Designing a minibinder for an Actinoplanes ASCH domain-containing protein

A histidine sits in a loop of the target, just after a tyrosine and a leucine, with a ring that can both form hydrogen bonds and rest against nonpolar side chains. The target is an ASCH domain-containing protein from an unclassified Actinoplanes, and the binder is a 92-residue minibinder. All structures and outcomes here are model predictions, and none has been checked by experiment.

Target sequence, possibly one domain of the protein: MSTLRAITLRAPWSEAVAVGAKLVENRAVNIKWRGEIAIHAGMQADPAADSDSRIIGLLGENASHAATRGAIVAVARLVGCHQARQPDDPSLTCCGRWGMRLYRGKPAWHLVLADVRRLPKPVPCRGYLHIGWWAKDAVEAEVRAQLDSSLSAA

Starting binder sequence: DEDPDVDGLIELLSTMSPAQRRRQFAAVLEFAREFLGHGGDMDTSAAKRRARRDGNPALDELIELLDSFPDPARRRRVARRYLERAARLAAQ

This is the structural model for those sequences.
């Protein structure tokens, strides 16, 4: 059984994470596990994101069509998960421009990412809808080989 | 004892309308009763094909998660825990 969990994001949101800029993912519930998480670019893109000023400023126009799809593109760490609060609660971790107050009409849960490591080459694989799906053994092996190569270069 | 493996499936179900949650959970419940009746050691391929054909991502994704575990005891525990949490969502 694989030890690598993954999350699927639509392009260009997956690329925004992979370049190390988008460190908050907005979802509907608390996620209680922490640790290593592969960033998978799904087969379906989100072309509405091409009008988002954050995406335009980071990735340029037409980013959803240019970004990798159908592959793991990076590995990060899930380091936190908290519910979005009104702006004046000083006990919350600040999530900046990538944290939403609402997700699908309800207070968003902010999945906080850190230590993003872009893979030298995308690892093609099938993705799944749920957060934290387990990569197949062959996919994990390729991802780890690329990460080990990057560590020896540092 | 909560099982963090079900958090992602609960998130998926929570993104659906109340009517969709109830409809998709009905199929999940039917599958899970059969699955658990076989001790978590059952060929799931026919149910997965039906879930995809019928447009039931809650069931399709549950089967994918359960199939990722080689241990029948873990499959049973995860299925039961998902049913408990998903039933509360489907009732809302």
């Amino acid at each position: 059984m694989s030890t690598l969990r993954a999350i699927t994001l639509r392009a260009p949101w997956s690329e925004a994470v992979a370049v190390g800029a988008k460190l908050v993912e907005n979802r509907a519930v608390n996620i209680k596990w922490r640790g290593e998480i592969a960033i998978h670019a799904g087969m379906q893109a989100d072309p509405a994101a091409d009008s988002d000023s954050r995406i335009i400023g980071l990735l340029g126009e037409n980013a959803s069509h240019a970004a990798t799809r159908g592959a793991i593109v990076a590995v990060a760490r899930l380091v936190g998960c908290h519910q979005a609060r009104q702006p004046d609660d000083p006990s919350l971790t600040c999530c900046g421009r990538w944290g939403m107050r609402l997700y699908r009409g309800k207070p968003a849960w902010h999945l906080v990412l850190a230590d993003v490591r872009r893979l030298p080459k995308p690892v093609p694989c099938r993705g799944y809808l749920h957060i934290g799906w387990w990569a197949k053994d062959a996919v994990e092996a390729e991802v780890r080989a690329q990460l080990d190569s990057s560590l020896s270069a540092a | 004892d909560e099982d963090p493996d079900v958090d992602g499936l609960i998130e998926l179900l929570s993104t659906m309308s109340p009517a969709q949650r109830r409809r998709q959970f009905a199929a999940v419940l039917e599958f899970a009763r059969e699955f658990l009746g076989h001790g978590g050691d059952m060929d799931t391929s026919a149910a997965k094909r039906r879930a995809r054909r019928d447009g039931n991502p809650a069931l399709d994704e549950l089967i994918e998660l359960l199939d990722s575990f080689p241990d029948p005891a873990r499959r049973r525990r995860v299925a039961r825990r998902y049913l408990e949490r998903a039933a509360r969502l489907a009732a809302q």

That histidine is target H130. The binder's first and fourth helices meet its loop, while the binder's acidic N-terminal segment lies near target R5 and K32. Each candidate makes one substitution in the working design, the best so far, and is compared with it. The starting binder fills that role first.

What does L9V do in the binder's first helix?

Prediction: It ranks worse. Leucine and valine both rest against target H130, but binder E11 loses touch with target R27. Valine is shorter and less suited to a helix, so it may support this patch less well.

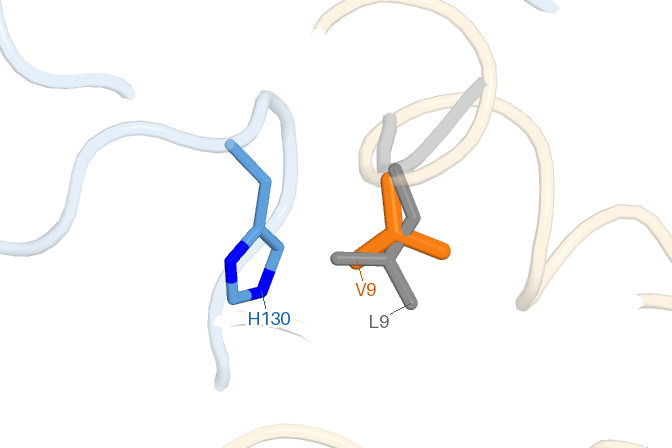
Close-up of L9V beside target H130, with the old side chain gray, the new one orange and target residues blue. In every panel, a dashed line is a polar contact in that particular model; the text goes by what most predictions agree on, which may be fewer bonds.

How does E61R fare in the fourth helix?

Prediction: The candidate is predicted to bind far worse. Binder E61 lies against target Y128 and L129, and hydrogen bonds to the backbone of L129 and H130 and to the H130 side chain. With arginine, the model cannot place the binder reliably. A carboxylate accepts hydrogen bonds from backbone amides, a job that arginine's positive tip probably cannot take over.

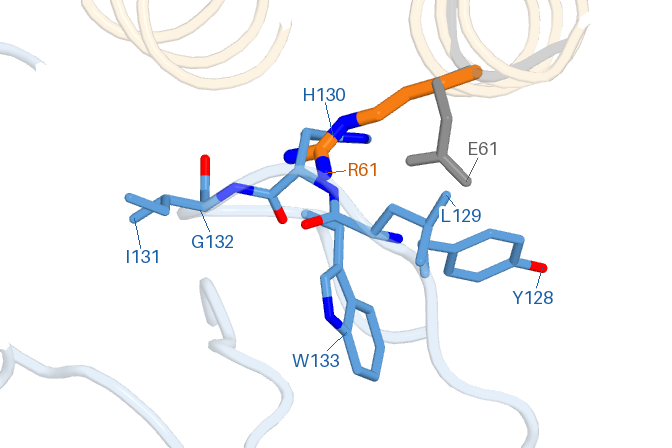
E61R laid onto the earlier design's pose, with target residues Y128 through W133.

What follows from D7F, in the first helix?

Prediction: Predicted affinity falls sharply. Binder D7 touches target I31, forms a salt bridge with K32 and hydrogen bonds to the K32 backbone. The variant has no dependable modelled position, plausibly because phenylalanine adds bulk while offering neither polar interaction.

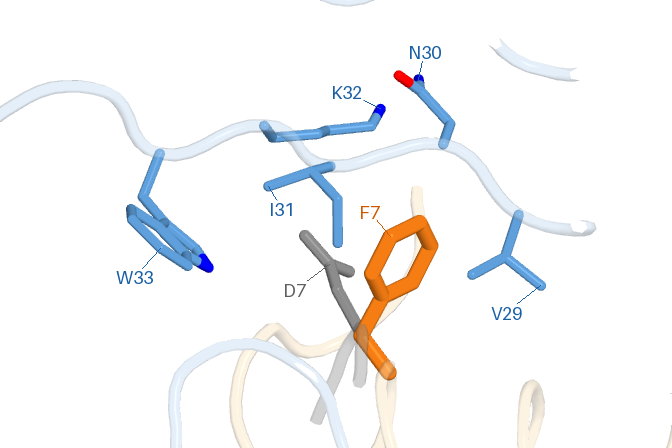
D7F with target residues V29 through W33.

Does L65T change anything in the fourth helix?

Prediction: It underperforms badly in silico. Binder L65 only grazes target H130 and W134, and threonine grazes H130 alone. Some contacts appear elsewhere, but binder D7 loses its salt bridge to target K32 and binder S68 leaves target W134. The leucine may matter mainly by holding the binder's helices in position.

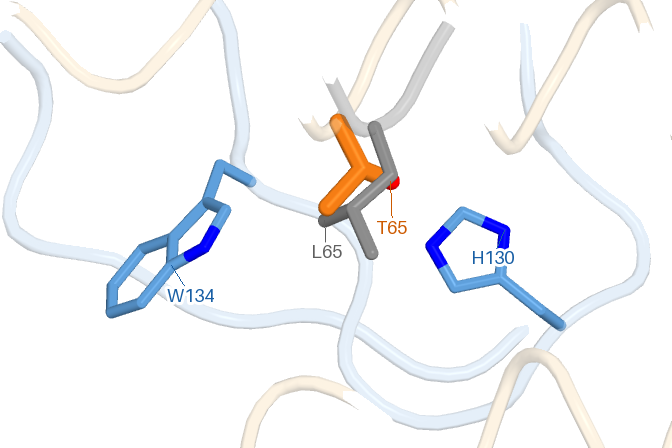
L65T near target H130 and W134.

What about S14N, in the first helix?

Prediction: This substitution is predicted to destabilize the complex greatly. Serine brushes target A28 and V29, and asparagine brushes A28 and K106. Farther away, binder D5 gains a hydrogen bond to target W134, while binder D7 loses its hold on target I31 and K32. The faint local contacts do not explain so large an effect.

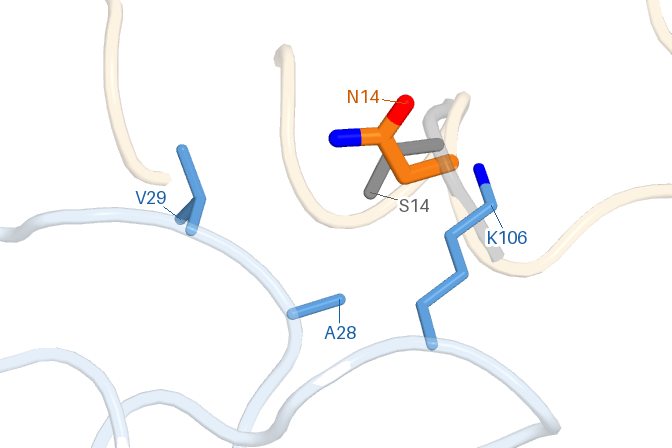
S14N near target A28, V29 and K106.

How does the next position respond to T15Y?

Prediction: The candidate ranks far worse. Binder T15 rests against target R104 and hydrogen bonds to it through its own backbone. Tyrosine reaches target Y103 as well as R104, but that bond disappears, as does the contact of binder D7 with target I31. The rigid ring may be hard to accommodate without shifting the helix.

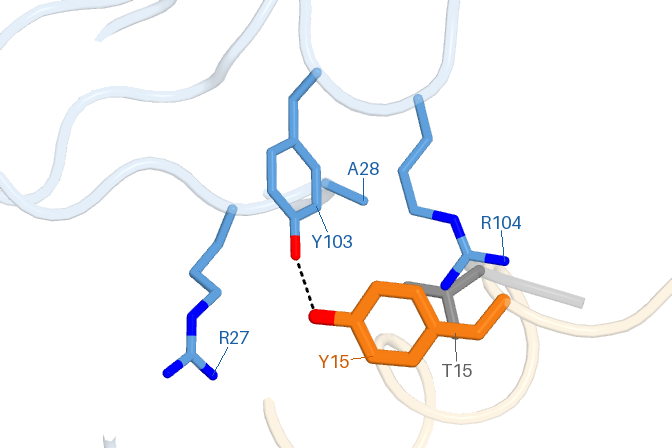
T15Y with target R27, A28, Y103 and R104.

What is the effect of D5E, in the N-terminal loop?

Prediction: Predicted affinity drops steeply. Binder D5 forms a salt bridge with target R5, and with glutamate the binder's placement becomes uncertain. The charge is unchanged, which suggests that aspartate's shorter reach, or its influence on the loop's shape, matters here.

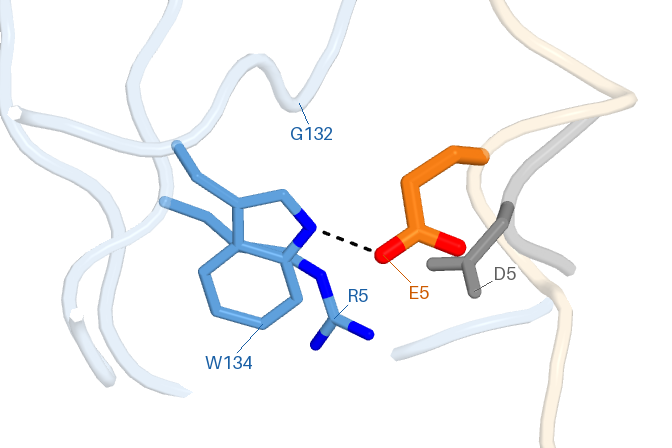
D5E with target R5, G132 and W134.

Where does L65V leave the design?

Prediction: It ranks worse. Valine makes firmer contact with target H130 than leucine does, yet binder D7 again loses target I31 and its salt bridge to K32. Valine and threonine are both short and branched near the backbone, which may unsettle the helix. Valine's nonpolar character could explain its smaller penalty.

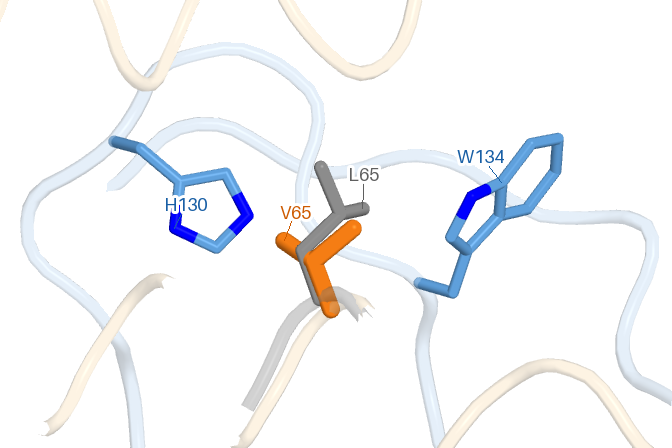
L65V near target H130 and W134.

What happens with G8I, in the first helix?

Prediction: The binder is predicted to bind much worse. Binder G8 skims target I31, H130 and I131, and the isoleucine variant settles into no trustworthy arrangement. Glycine probably lets the helix approach so closely that a branched side chain has no room.

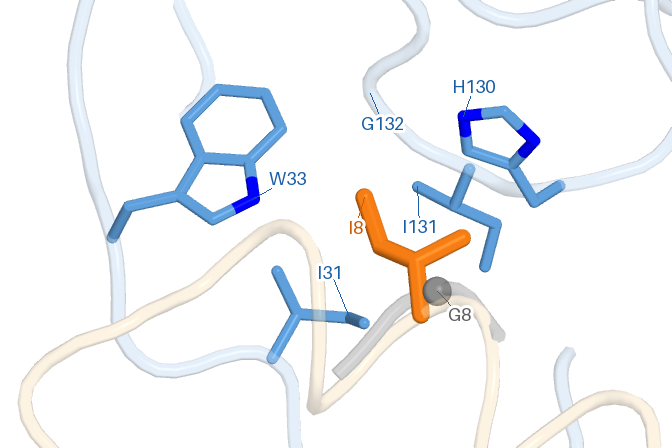
G8I laid onto the earlier design's pose, with target I31, W33, H130, I131 and G132.

How does the charge reversal R52E fare in the third helix?

Prediction: It underperforms by a wide margin in silico. Binder R52 sits close to target R126, another positive residue. Glutamate removes that pairing but makes no lasting target contact, although binder D60 gains a salt bridge to R126. These contacts do not account for the loss, and R52 may have a role within the binder.

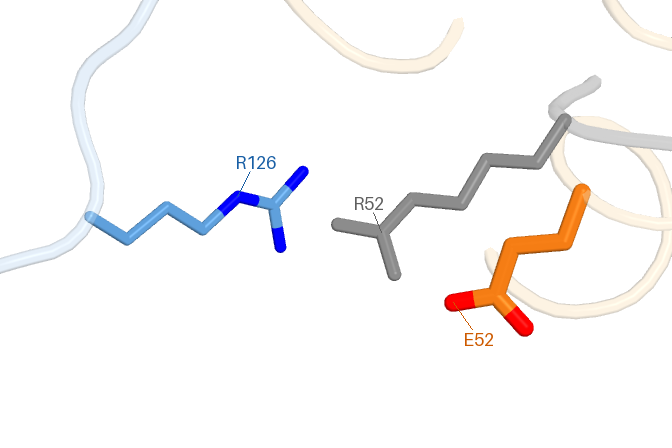
R52E near target R126.

What does E61D do in the fourth helix?

Prediction: Predicted affinity falls. Aspartate keeps glutamate's hydrogen bonds to target L129 and H130, still meets Y128 and L129, and now lies against H130 too. Among other shifts, binder D7 loses its bond to the target K32 backbone and binder E11 leaves target I131. The shorter acid may have to draw the helix closer to reach the same partners.

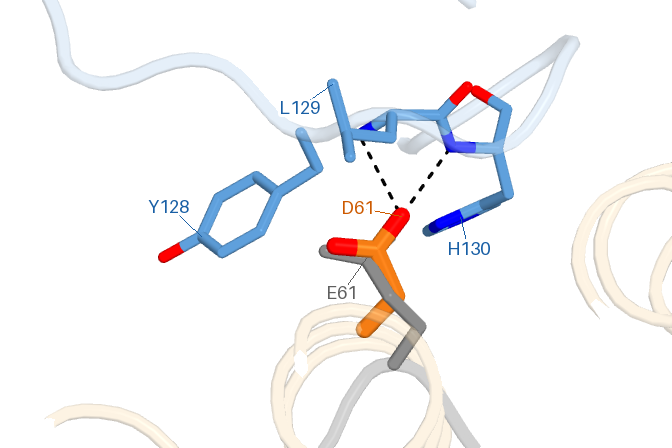
E61D with target Y128, L129 and H130.

And E61L, at the same position?

Prediction: This candidate ranks far worse, and the model finds no reliable way to dock it. Leucine is roughly glutamate's size, but its side chain cannot hydrogen bond to target L129 or H130. Together with the arginine and aspartate results, this points to a need for a carboxylate.

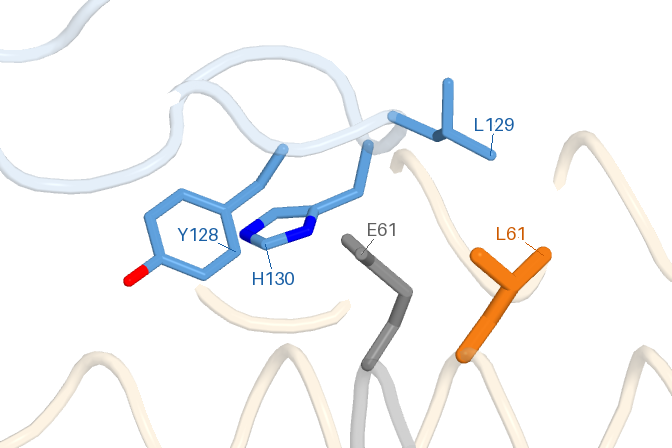
E61L with target Y128, L129 and H130.

What comes of P4V, in the N-terminal loop?

Prediction: It is predicted to stabilize the complex, and P4V joins the working design. Valine rests against target W33 just as proline does, while binder E2 and D7 lose close contact with target K32 and I31, respectively. The contacts do not explain the gain. Releasing proline's backbone constraint may let the loop settle more comfortably.

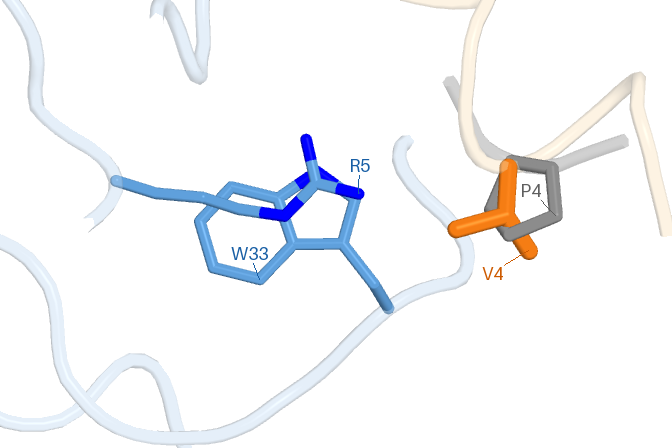
P4V with target R5 and W33.

How does E61D behave with P4V in place?

Prediction: It underperforms the working design in silico. Aspartate again preserves the hydrogen bonds to target L129 and H130. Binder P57 now touches target L129, and binder D60 pairs with target R126. Added contacts apparently do not make up for the shorter reach.

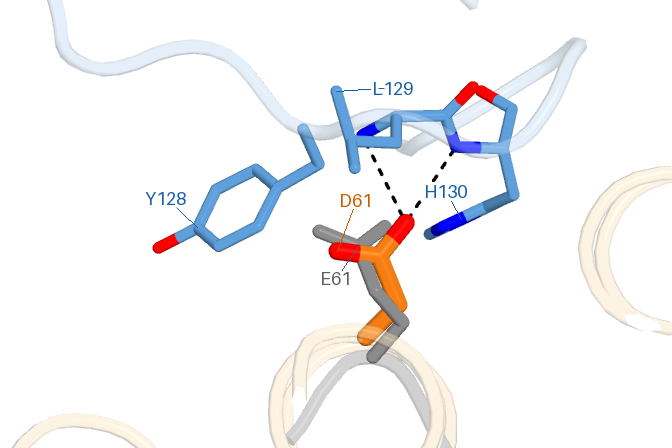
E61D in the P4V design, with target Y128, L129 and H130.

What does E64D do, one helical turn along?

Prediction: The candidate is predicted to bind worse. Both acids lie against target Y128 and hydrogen bond to it, but aspartate trades the salt bridge to target K136 for one to R126. Binder D5, S68 and P70 also lose their contacts with target R5, W134 and M1, respectively. Glutamate's length may keep the binder better aligned across the site.

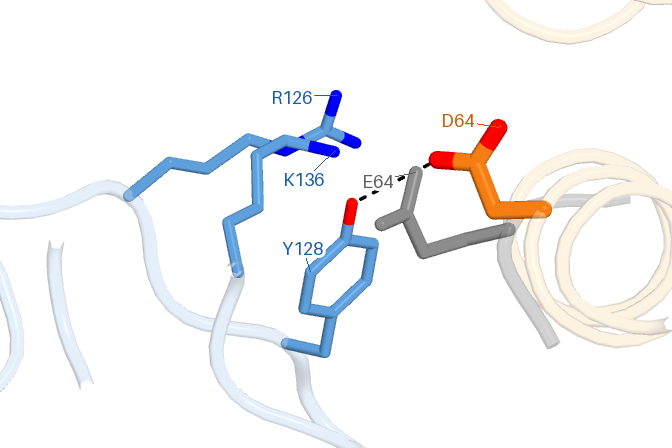
E64D with target R126, Y128 and K136.

What is the outcome of S68H, at the end of the fourth helix?

Prediction: Predicted affinity rises, and the working design becomes P4V/S68H. Serine touches only target W134. Histidine keeps that contact, extends to target M1 and S2, and hydrogen bonds to the S2 backbone. Elsewhere, binder D60 pairs with target R126 and binder F69 leaves target M1. The larger polar ring seems to span a gap between W134 and the target's N-terminus.

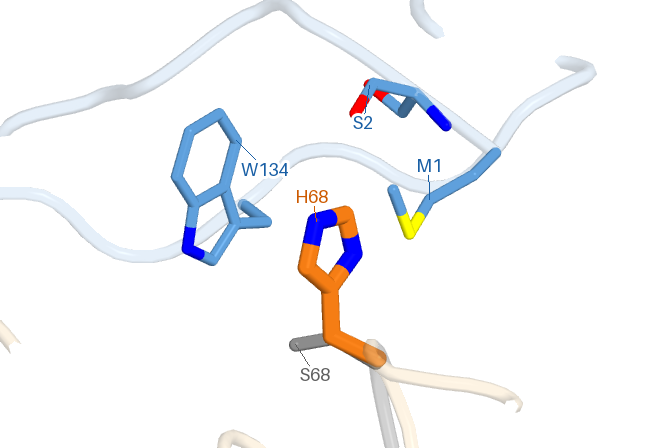
S68H with target M1, S2 and W134.

How does E61D fare alongside P4V/S68H?

Prediction: It ranks worse. The hydrogen bonds to target L129 and H130 persist, and binder S14 and T15 gain bonds to target K106 and R104, respectively. Aspartate trails glutamate in all three backgrounds, so the preference probably reflects geometry more than which partners are reached.

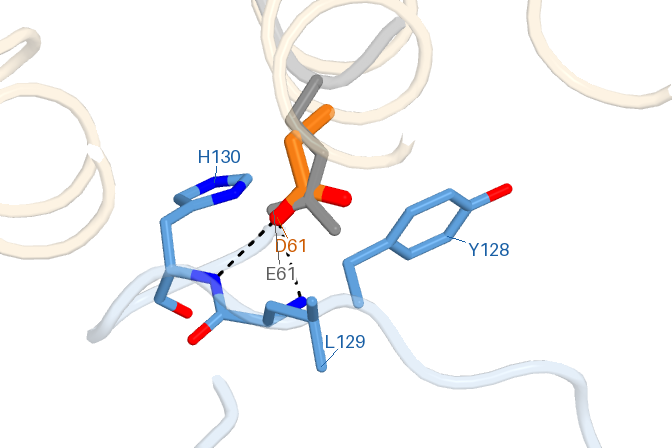
E61D in the P4V/S68H design, with target Y128, L129 and H130.

What does T15M do in the first helix?

Prediction: It ranks about the same, so the working design keeps T15. Threonine here only rests against target R104, whereas methionine also reaches Y103 and K106, to no clear benefit. A flexible chain may fit more easily than tyrosine's ring, though the two are compared in different backgrounds.

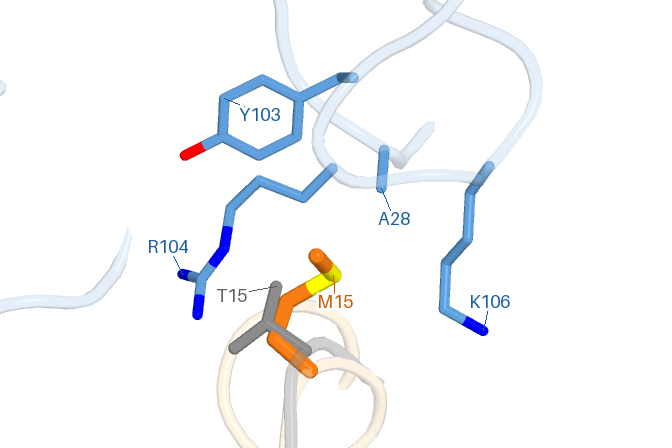
T15M with target A28, Y103, R104 and K106.

The best design overall is P4V/S68H, which ranks far better than the starting binder and has a confidently predicted interface.

Final binder sequence: DEDVDVDGLIELLSTMSPAQRRRQFAAVLEFAREFLGHGGDMDTSAAKRRARRDGNPALDELIELLDHFPDPARRRRVARRYLERAARLAAQ

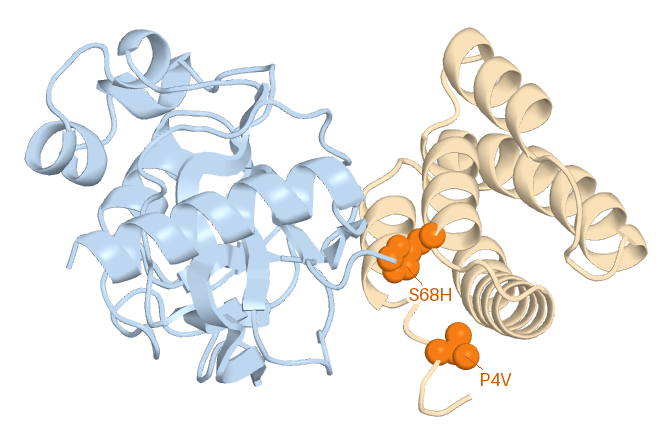
The whole final complex, with the target pale blue, the binder pale orange and the side chains changed by P4V/S68H as orange spheres.

For this target, the predictions favor acids of the right length. Binder E61 anchors the design at target L129 and H130, with E64 beside it meeting target Y128 and K136. Aspartates at binder positions 5 and 7 pair with target R5 and K32. Binder E11, against target R27 through V29 and I131, and D60, paired with target R126, also belong to the interface, though neither is varied.

Around these acids, the models prefer glycine at binder position 8, leucine at 9 and 65, and serine at 14, with L12 resting on target L129. They favor valine over proline at 4, and histidine at 68 to reach target M1, S2 and W134. Position 15 accepts threonine or methionine.

The predictions argue against removing the carboxylate at 7 or 61, swapping aspartate and glutamate at 5, 61 or 64, and putting short branched residues at 9 or 65. They also disfavor a bulky side chain at 8, tyrosine at 15, and reversing the charge of binder R52 merely because target R126 lies nearby.